Antibody Fv designs against a bacterial S4 domain protein

The target is a bacterial protein containing an RNA-binding S4 domain. The site spans a short helix, neighbouring strands and the loops around them.

Target sequence: MMDIPIRDEVIRLGQFLKLANLIDSGSEAKAVIADGSVQVNGEVETRRGRQLRVDDVVTVGGQSARVIAE

Starting Fv: VH: EVQLVESGGGLVKPGGSLRLSCAASGFTLSKTPSHWVRQTPEKRLEWVATIAGVDGSTYFPDSVKGRFTISRDNAKNSLYLQMNSLRAEDTAVYYCARPYYQYVGGVTRLTDVWGQGTTVTVSS VL: DIVMTQTPLSLSVTPGQPASISCKSSQRPKYKTFSRFLNWYLQKPGQSPQLLIYYISNRASGVPDRFSGSGSGTDFTLKISRVEAEDVGVYYCMQQGPGQLTFGGGTKVEIK

Predicted starting complex, target first:
């Protein structure tokens, strides 16, 4: 599992997927989230704007990333 | 226990209609995509419908588009496939299926859930 | 449309010997992430399909470590390091794309 630091208090799911190198573009993020293939803390998340905070874990395609503080 | 149970299959004439049901127990259908997949007599698996999680968008292959519709009743925790204008090539065992995610020790694992299938025979 | 081609169509294997099944897609999905959404299923005689491998190489819960998946792009492989009698059945690959699922034609595995 990768630990990905964020600068602010929160980050949106779509931005985090790109920051963590789990997807290449916003269009890809939109497609994979809508497909139901992204989990936040083990639950499917379909909102691209879902706010993530420190210790949240995002999983897509068998790869996981955790939000940490900078 | 996590389970999907299909029902509603039967013998129907070409041009007829049939409604399949899939009852879920041990988990909630509304948060993840749910699928209908059929298995032909030749043992090929063919995807026939998807309903997305929360937003409820639906998807179909060209072979059934316009003839089949998929719906979900969250109160009954059930998935439905309405099949219209049935053809001989629609003869198959119809399964409902969906991913089931488990979150253990910070790791997400995937285990699919498939029902036992319900048989649809389209024949004169 | 994407077509998934499995080879061989059938295998007859001596117990304890390895087996290998190939799955090739006719083209890559539009988005790179969906190229990783390649699953393998086993349908044992008289049963529904069951998930073996998801996202190319991850074993589903309860699947023995003699099963492994690999591949990238359009070429994927399922390997069974030592075939056991309980492994008989039909194996299917499946690629998930945005708004669609595409199955391979299946590979029947038997014990000889």
């Amino acid at each position: 599992m990768m630990d990905i630091p964020i600068r602010d208090e929160v980050i949106r799911l779509g931005q985090f997927l790109k920051l963590a190198n789990l997807i290449d573009s916003g269009s890809e993020a939109k497609a994979v989230i809508a497909d139901g293939s992204v989990q936040v803390n083990g639950e499917v998340e379909t909102r691209r704007g879902r706010q993530l905070r420190v210790d949240d874990v995002v999983t897509v395609g068998g790869q996981s990333a955790r939000v940490i503080a900078e | 226990e996590v389970q999907l149970v299909e029902s509603g299959g039967g013998l129907v004439k070409p041009g007829g209609s049939l409604r399949l049901s899939c009852a879920a127990s041990g988990f909630t259908l509304s948060k993840t995509p749910s699928h209908w997949v059929r298995q032909t007599p030749e043992k090929r698996l063919e995807w026939v419908a998807t309903i997305a999680g929360v937003d409820g968008s639906t998807y179909f292959p060209d072979s059934v588009k316009g003839r089949f519709t998929i719906s979900r009743d969250n109160a009954k925790n059930s998935l439905y496939l309405q099949m219209n204008s049935l053809r001989a090539e629609d003869t198959a065992v119809y399964y409902c299926a969906r991913p089931y995610y488990q979150y253990v020790g910070g790791v997400t694992r995937l285990t699919d859930v498939w029902g036992q299938g319900t048989t649809v025979t389209v024949s004169s | 449309d994407i077509v998934m081609t499995q080879t061989p169509l059938s295998l007859s294997v001596t117990p304890g010997q390895p087996a290998s099944i190939s799955c090739k897609s006719s083209q890559r999905p539009k988005y790179k992430t969906f190229s990783r959404f390649l699953n393998w299923y086993l349908q044992k005689p008289g049963q529904s399909p069951q998930l073996l491998i998801y996202y190319i190489s991850n074993r589903a819960s309860g699947v023995p470590d003699r099963f492994s998946g690999s591949g990238s792009g359009t070429d994927f492989t399922l390997k069974i390091s030592r075939v056991e009698a309980e492994d008989v059945g039909v194996y299917y690959c499946m690629q998930q794309g945005p708004g669609q699922l595409t199955f391979g034609g299946g590979t029947k595995v038997e014990i000889k």

Residues are numbered sequentially along each chain, and antibody residues are marked VH or VL. All structures and outcomes here come from computer models, not measurements. Each design is compared with the reference, the best design so far, which at first is the starting Fv.

Q: VL Tyr31 lies against Ser27, Glu28 and Ala31 on the target helix. What happens with arginine in its place?

A: The substitution is computed to be strongly unfavorable and is dropped. No reliable binding pose emerges. Arginine might seem a good partner for the target's Glu28, but a flexible chain probably cannot cover the helix as a flat ring does.

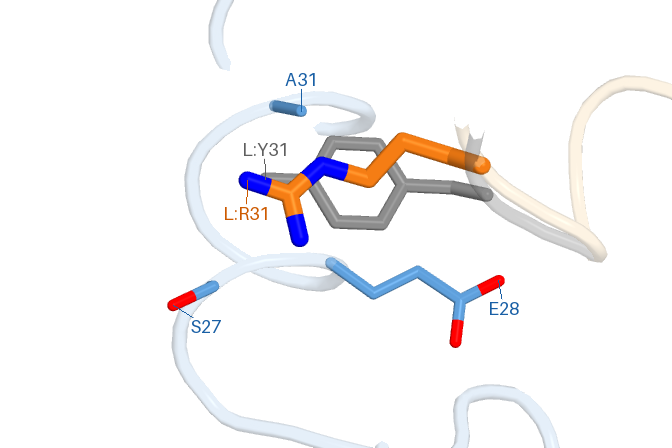
Arginine (orange) in place of VL Tyr31 (gray), laid onto the earlier pose, with target Ser27, Glu28 and Ala31 in blue. The close-ups each come from a single predicted structure, whose polar contacts are dashed; the text follows the consensus of the predictions, so the two can differ.

Q: VH Thr108 touches target Gln39 and Thr59, hydrogen bonding to the latter. How does glutamate fare in its place?

A: Predicted binding is about the same, so threonine stays. Glutamate only grazes both residues, which suggests that threonine's contacts bring little net benefit.

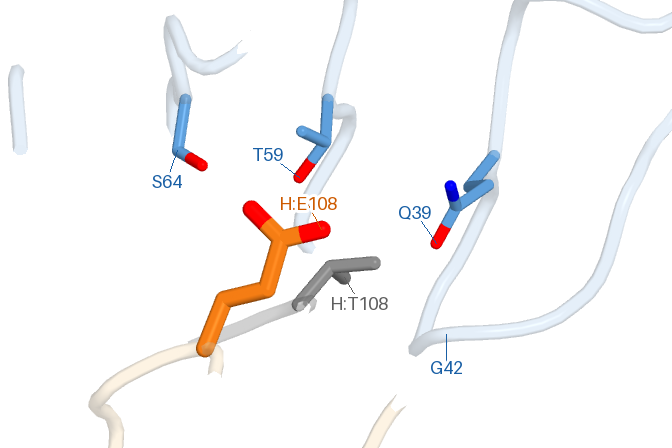
Glutamate in place of VH Thr108, near target Gln39, Gly42 and Thr59.

Q: VL Gln96 hydrogen bonds to target Asp35 and Ser37. What does arginine do in its place?

A: It is predicted to boost binding, and this design becomes the reference. Arginine keeps the bond to Ser37, forms a salt bridge with Asp35 and reaches that residue's backbone. A better polar fit at the end of the helix is a plausible cause, though packing also shifts elsewhere.

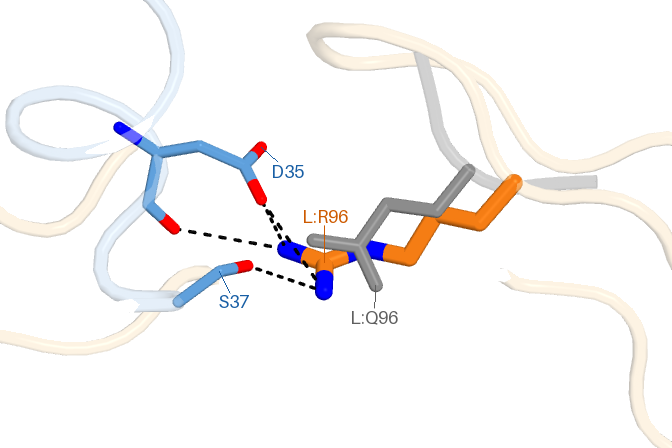
Arginine in place of VL Gln96, with target Asp35 and Ser37.

Q: In this reference, VH Thr108 rests against target Gln39. What about serine in its place?

A: The substitution is computed to be neutral and is not kept. Serine, lacking threonine's methyl group, scarcely reaches Gln39. Neither small polar residue appears to contribute much here.

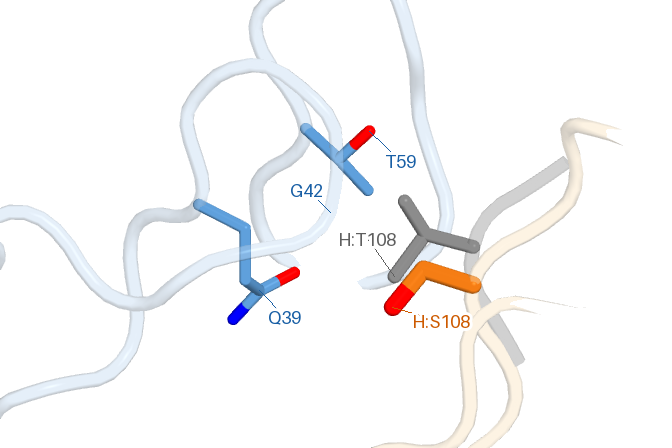
Serine in place of VH Thr108, near target Gln39, Gly42 and Thr59.

Q: VL Gly99 makes only glancing contact with target Asp35. What follows from proline in its place?

A: Predicted binding hardly moves, and glycine stays. Proline has no lasting contact with the target, so this position seems peripheral and tolerant of a stiffer backbone.

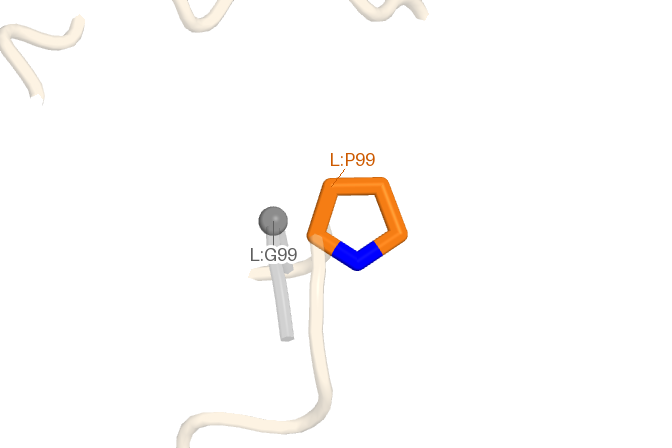
Proline in place of VL Gly99, with no target residue near enough to draw.

Q: Consider valine in place of VH Thr108, which sits against target Gln39. What does exchanging a hydroxyl for a methyl do?

A: The exchange is computed to be favorable, and valine joins the reference. It packs against both Gln39 and Thr59 of the target. With threonine's branched shape but no hydroxyl to strip of water, it probably suits the carbon portions of these strand residues better.

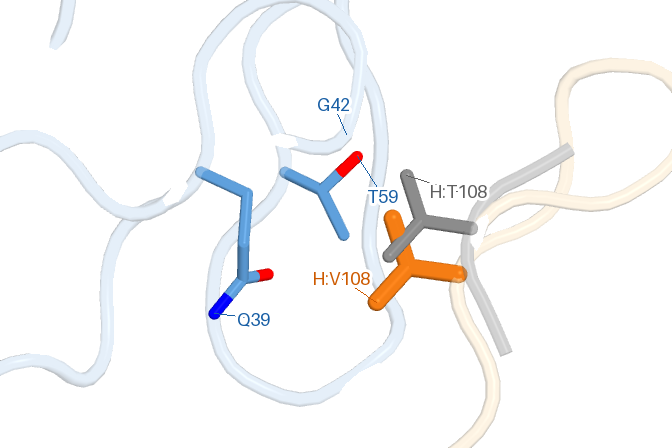
Valine in place of VH Thr108, near target Gln39, Gly42 and Thr59.

Q: VL Arg36 hydrogen bonds to the backbone of target Gly61 and leans on Gln63. How does leucine do in its place?

A: Leucine is predicted to diminish binding, so arginine remains. The shorter side chain only brushes those residues and cannot donate a hydrogen bond. Lost reach and polarity are the likely cost.

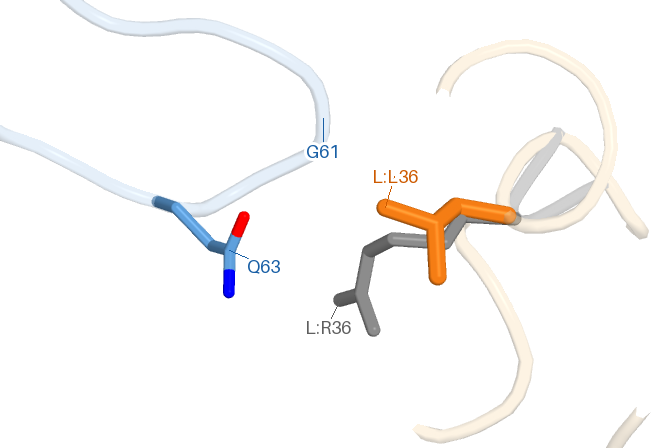
Leucine in place of VL Arg36, with target Gly61 and Gln63.

Q: VH Val108 lies across target Gln39 and Thr59. What if asparagine takes its place?

A: This is computed to be unfavorable, and valine is retained. Asparagine merely skims target Gln39, Gly42 and Thr59. Like the other polar residues tried here, it seems unable to match valine's nonpolar fit.

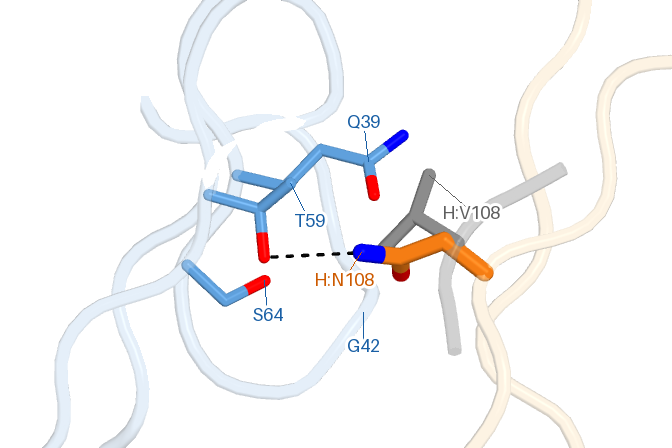
Asparagine in place of VH Val108, near target Gln39, Gly42 and Thr59.

Q: VL Arg96 has a salt bridge to target Asp35 and a hydrogen bond to Ser37. What comes of asparagine in its place?

A: Binding is predicted to stay about level, and the reference keeps arginine. Asparagine hydrogen bonds to Asp35, so a well-placed neutral partner can apparently stand in for the charge. The contacts do not explain why glutamine, in an earlier background, falls short of arginine.

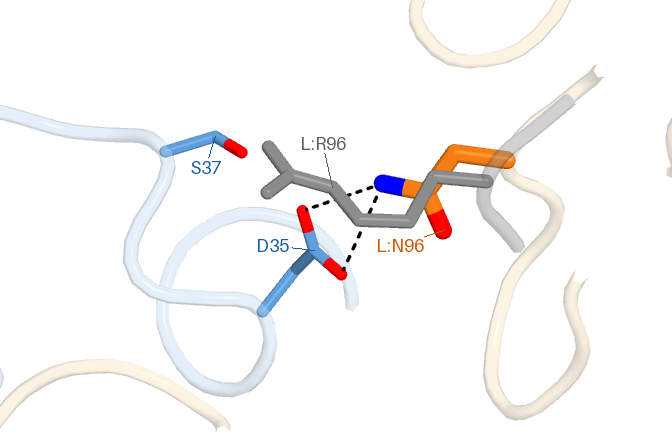
Asparagine in place of VL Arg96, with target Asp35 and Ser37.

Q: VL Tyr55 covers target Gly61 and Gly62. What is the effect of glutamine in its place?

A: It is predicted to diminish binding sharply and is set aside. The modelled complex has no dependable pose. Glycines leave their backbone exposed, and an aromatic face probably lies on that surface far better than a flexible amide.

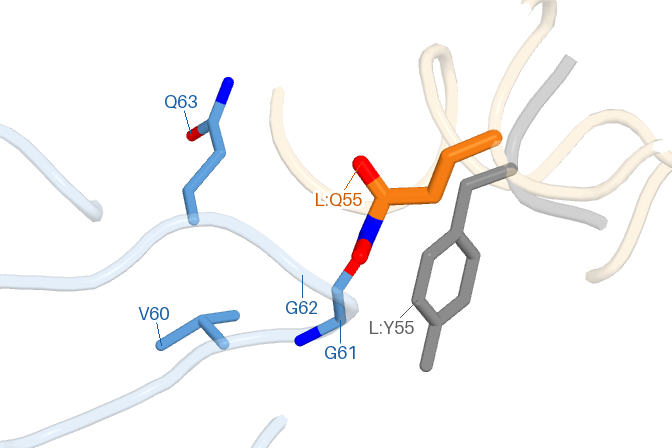
Glutamine in place of VL Tyr55, with target Val60, Gly61, Gly62 and Gln63.

Q: VL Pro98 just brushes target Asp35. What does leucine bring in its place?

A: The computed effect is negligible, so proline stays. Leucine packs against Asp35 and VL Thr33 gains contact with target Val32, while VL Phe34 loses contact with target Ala31. These changes may cancel out.

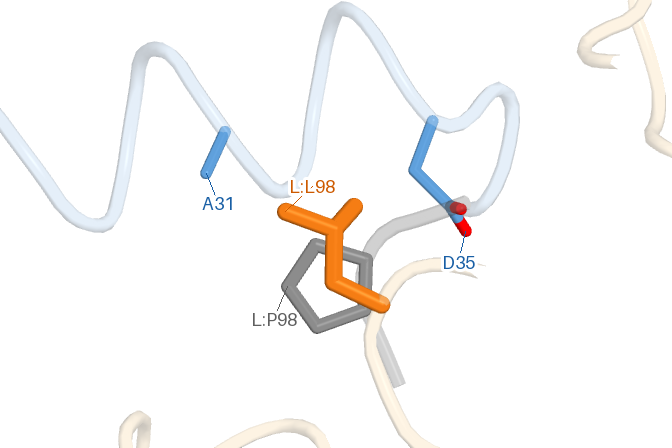
Leucine in place of VL Pro98, with target Ala31 and Asp35.

Q: Take alanine in place of VL Arg96, the partner of target Asp35 and Ser37. Where does this design land?

A: It is computed to be unfavorable, and arginine stays. Alanine makes no persistent target contact. Read alongside asparagine, this suggests that the position needs a polar group able to engage Asp35.

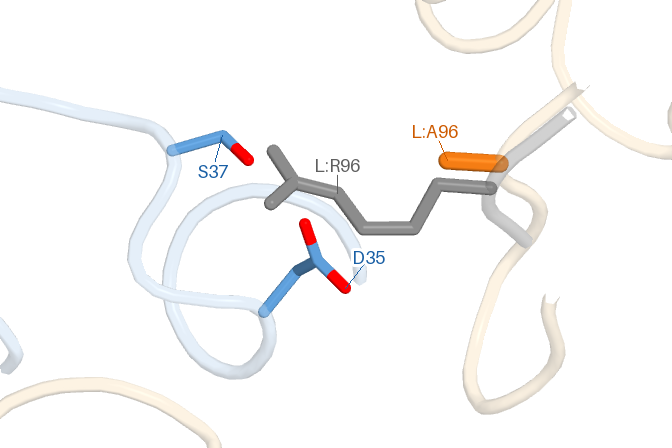
Alanine in place of VL Arg96, with target Asp35 and Ser37.

Q: VL Thr33 hydrogen bonds to target Glu28 through both backbone and side chain. What happens with valine in its place?

A: Predicted binding is essentially unchanged, and threonine is kept. Valine preserves the backbone bond and packs against target Ile23, Glu28 and Val32. That gain may offset the missing hydroxyl bond and the packing that VL Lys32 loses on target Ile23 and Asp24.

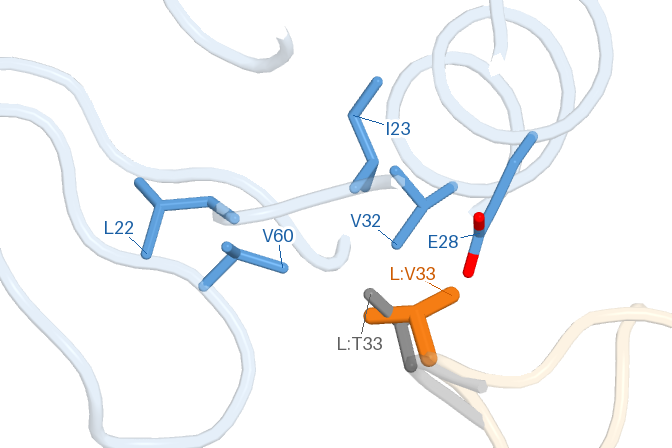
Valine in place of VL Thr33, near target Ile23, Glu28 and Val32.

Q: VL Gly97 lightly touches target Asp35. How does leucine fare in its place?

A: Leucine is predicted to boost binding and enters the reference. It still hardly touches Asp35, so its own contacts do not explain the gain. Elsewhere, VL Tyr31 adds a hydrogen bond to target Ser27 and VL Arg96 packs against Asp35, perhaps because the loop settles differently without a flexible glycine.

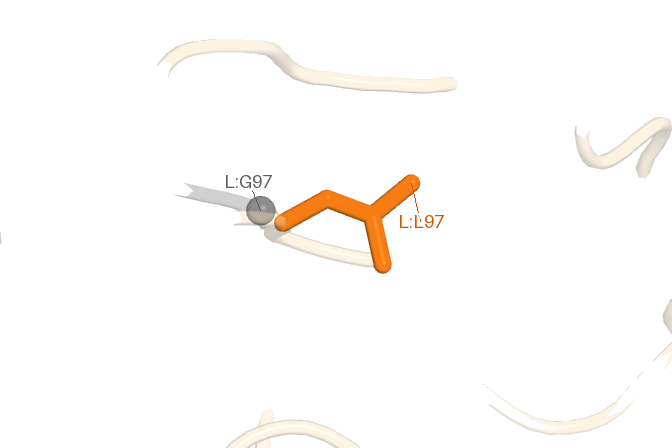
Leucine in place of VL Gly97, with no target residue near enough to draw.

Q: VL Phe34 sits on Ala31, Val32 and Asp35 of the target helix. What about leucine in its place?

A: The substitution is computed to be highly unfavorable, and phenylalanine remains. There is no trustworthy pose to inspect. Hydrophobicity alone seems insufficient, and this patch probably needs the breadth of the ring.

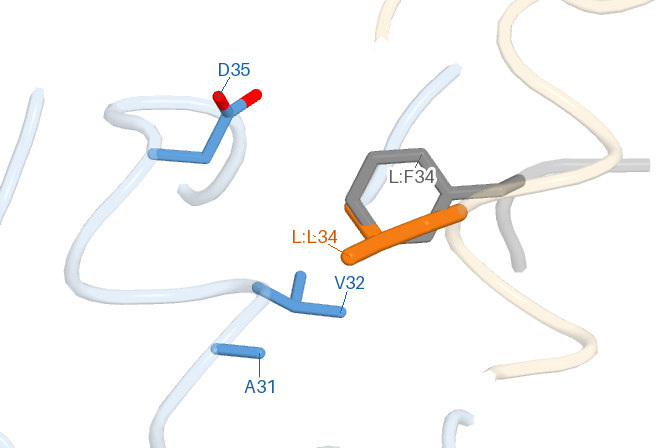
Leucine in place of VL Phe34, with target Ala31, Val32 and Asp35.

Q: VL Lys32 lies against target Asp24 in a salt bridge, while its backbone hydrogen bonds to target Glu28. What does asparagine do in its place?

A: It is predicted to diminish binding greatly, so lysine stays. Asparagine keeps the packing and backbone bond but trades the salt bridge for a hydrogen bond. Despite some new contacts elsewhere, VL Tyr31 lets go of target Ser27, and VL Phe37 of target Val32. The charge pair may help position the whole loop.

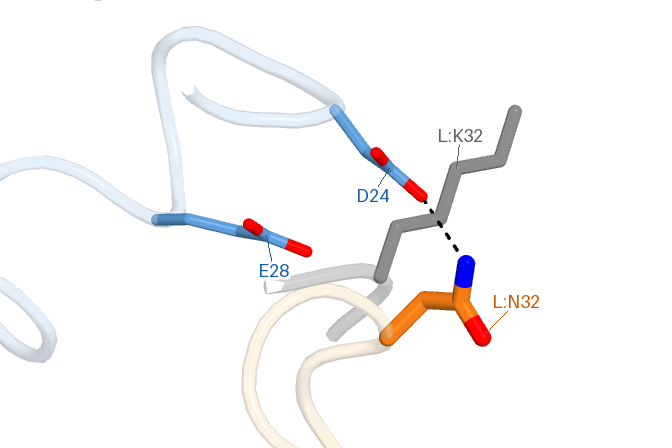
Asparagine in place of VL Lys32, with target Asp24 and Glu28.

The best design overall has arginine in place of VL Gln96, valine in place of VH Thr108 and leucine in place of VL Gly97. Together they are predicted to boost binding greatly over the start, and the interface is modelled with confidence.

Final Fv: VH: EVQLVESGGGLVKPGGSLRLSCAASGFTLSKTPSHWVRQTPEKRLEWVATIAGVDGSTYFPDSVKGRFTISRDNAKNSLYLQMNSLRAEDTAVYYCARPYYQYVGGVVRLTDVWGQGTTVTVSS VL: DIVMTQTPLSLSVTPGQPASISCKSSQRPKYKTFSRFLNWYLQKPGQSPQLLIYYISNRASGVPDRFSGSGSGTDFTLKISRVEAEDVGVYYCMQRLPGQLTFGGGTKVEIK

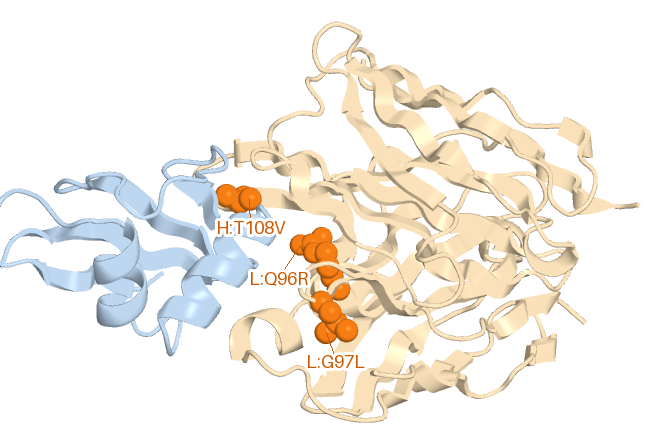
The final complex, with the target pale blue, the Fv pale orange and side chains that differ from the start as orange spheres.

What, then, does this target want from a binder? The predictions most strongly favor aromatic rings at VL positions 31 and 34 against the target helix, another at VL 55 over target Gly61 and Gly62, and lysine at VL 32 opposite target Asp24. They also favor arginine at VL 36 near target Gln63, arginine or asparagine at VL 96 for target Asp35, and nonpolar valine at VH 108 against target Gln39 and Thr59. Leucine is preferred to glycine at VL 97, probably for indirect reasons.

The substitutions tried at VL 33, 98 and 99 make little computed difference. The predictions argue against replacing those three rings with nonaromatic side chains, removing the charge at VL 32, placing nonpolar residues at VL 36 or 96, or leaving VH 108 polar.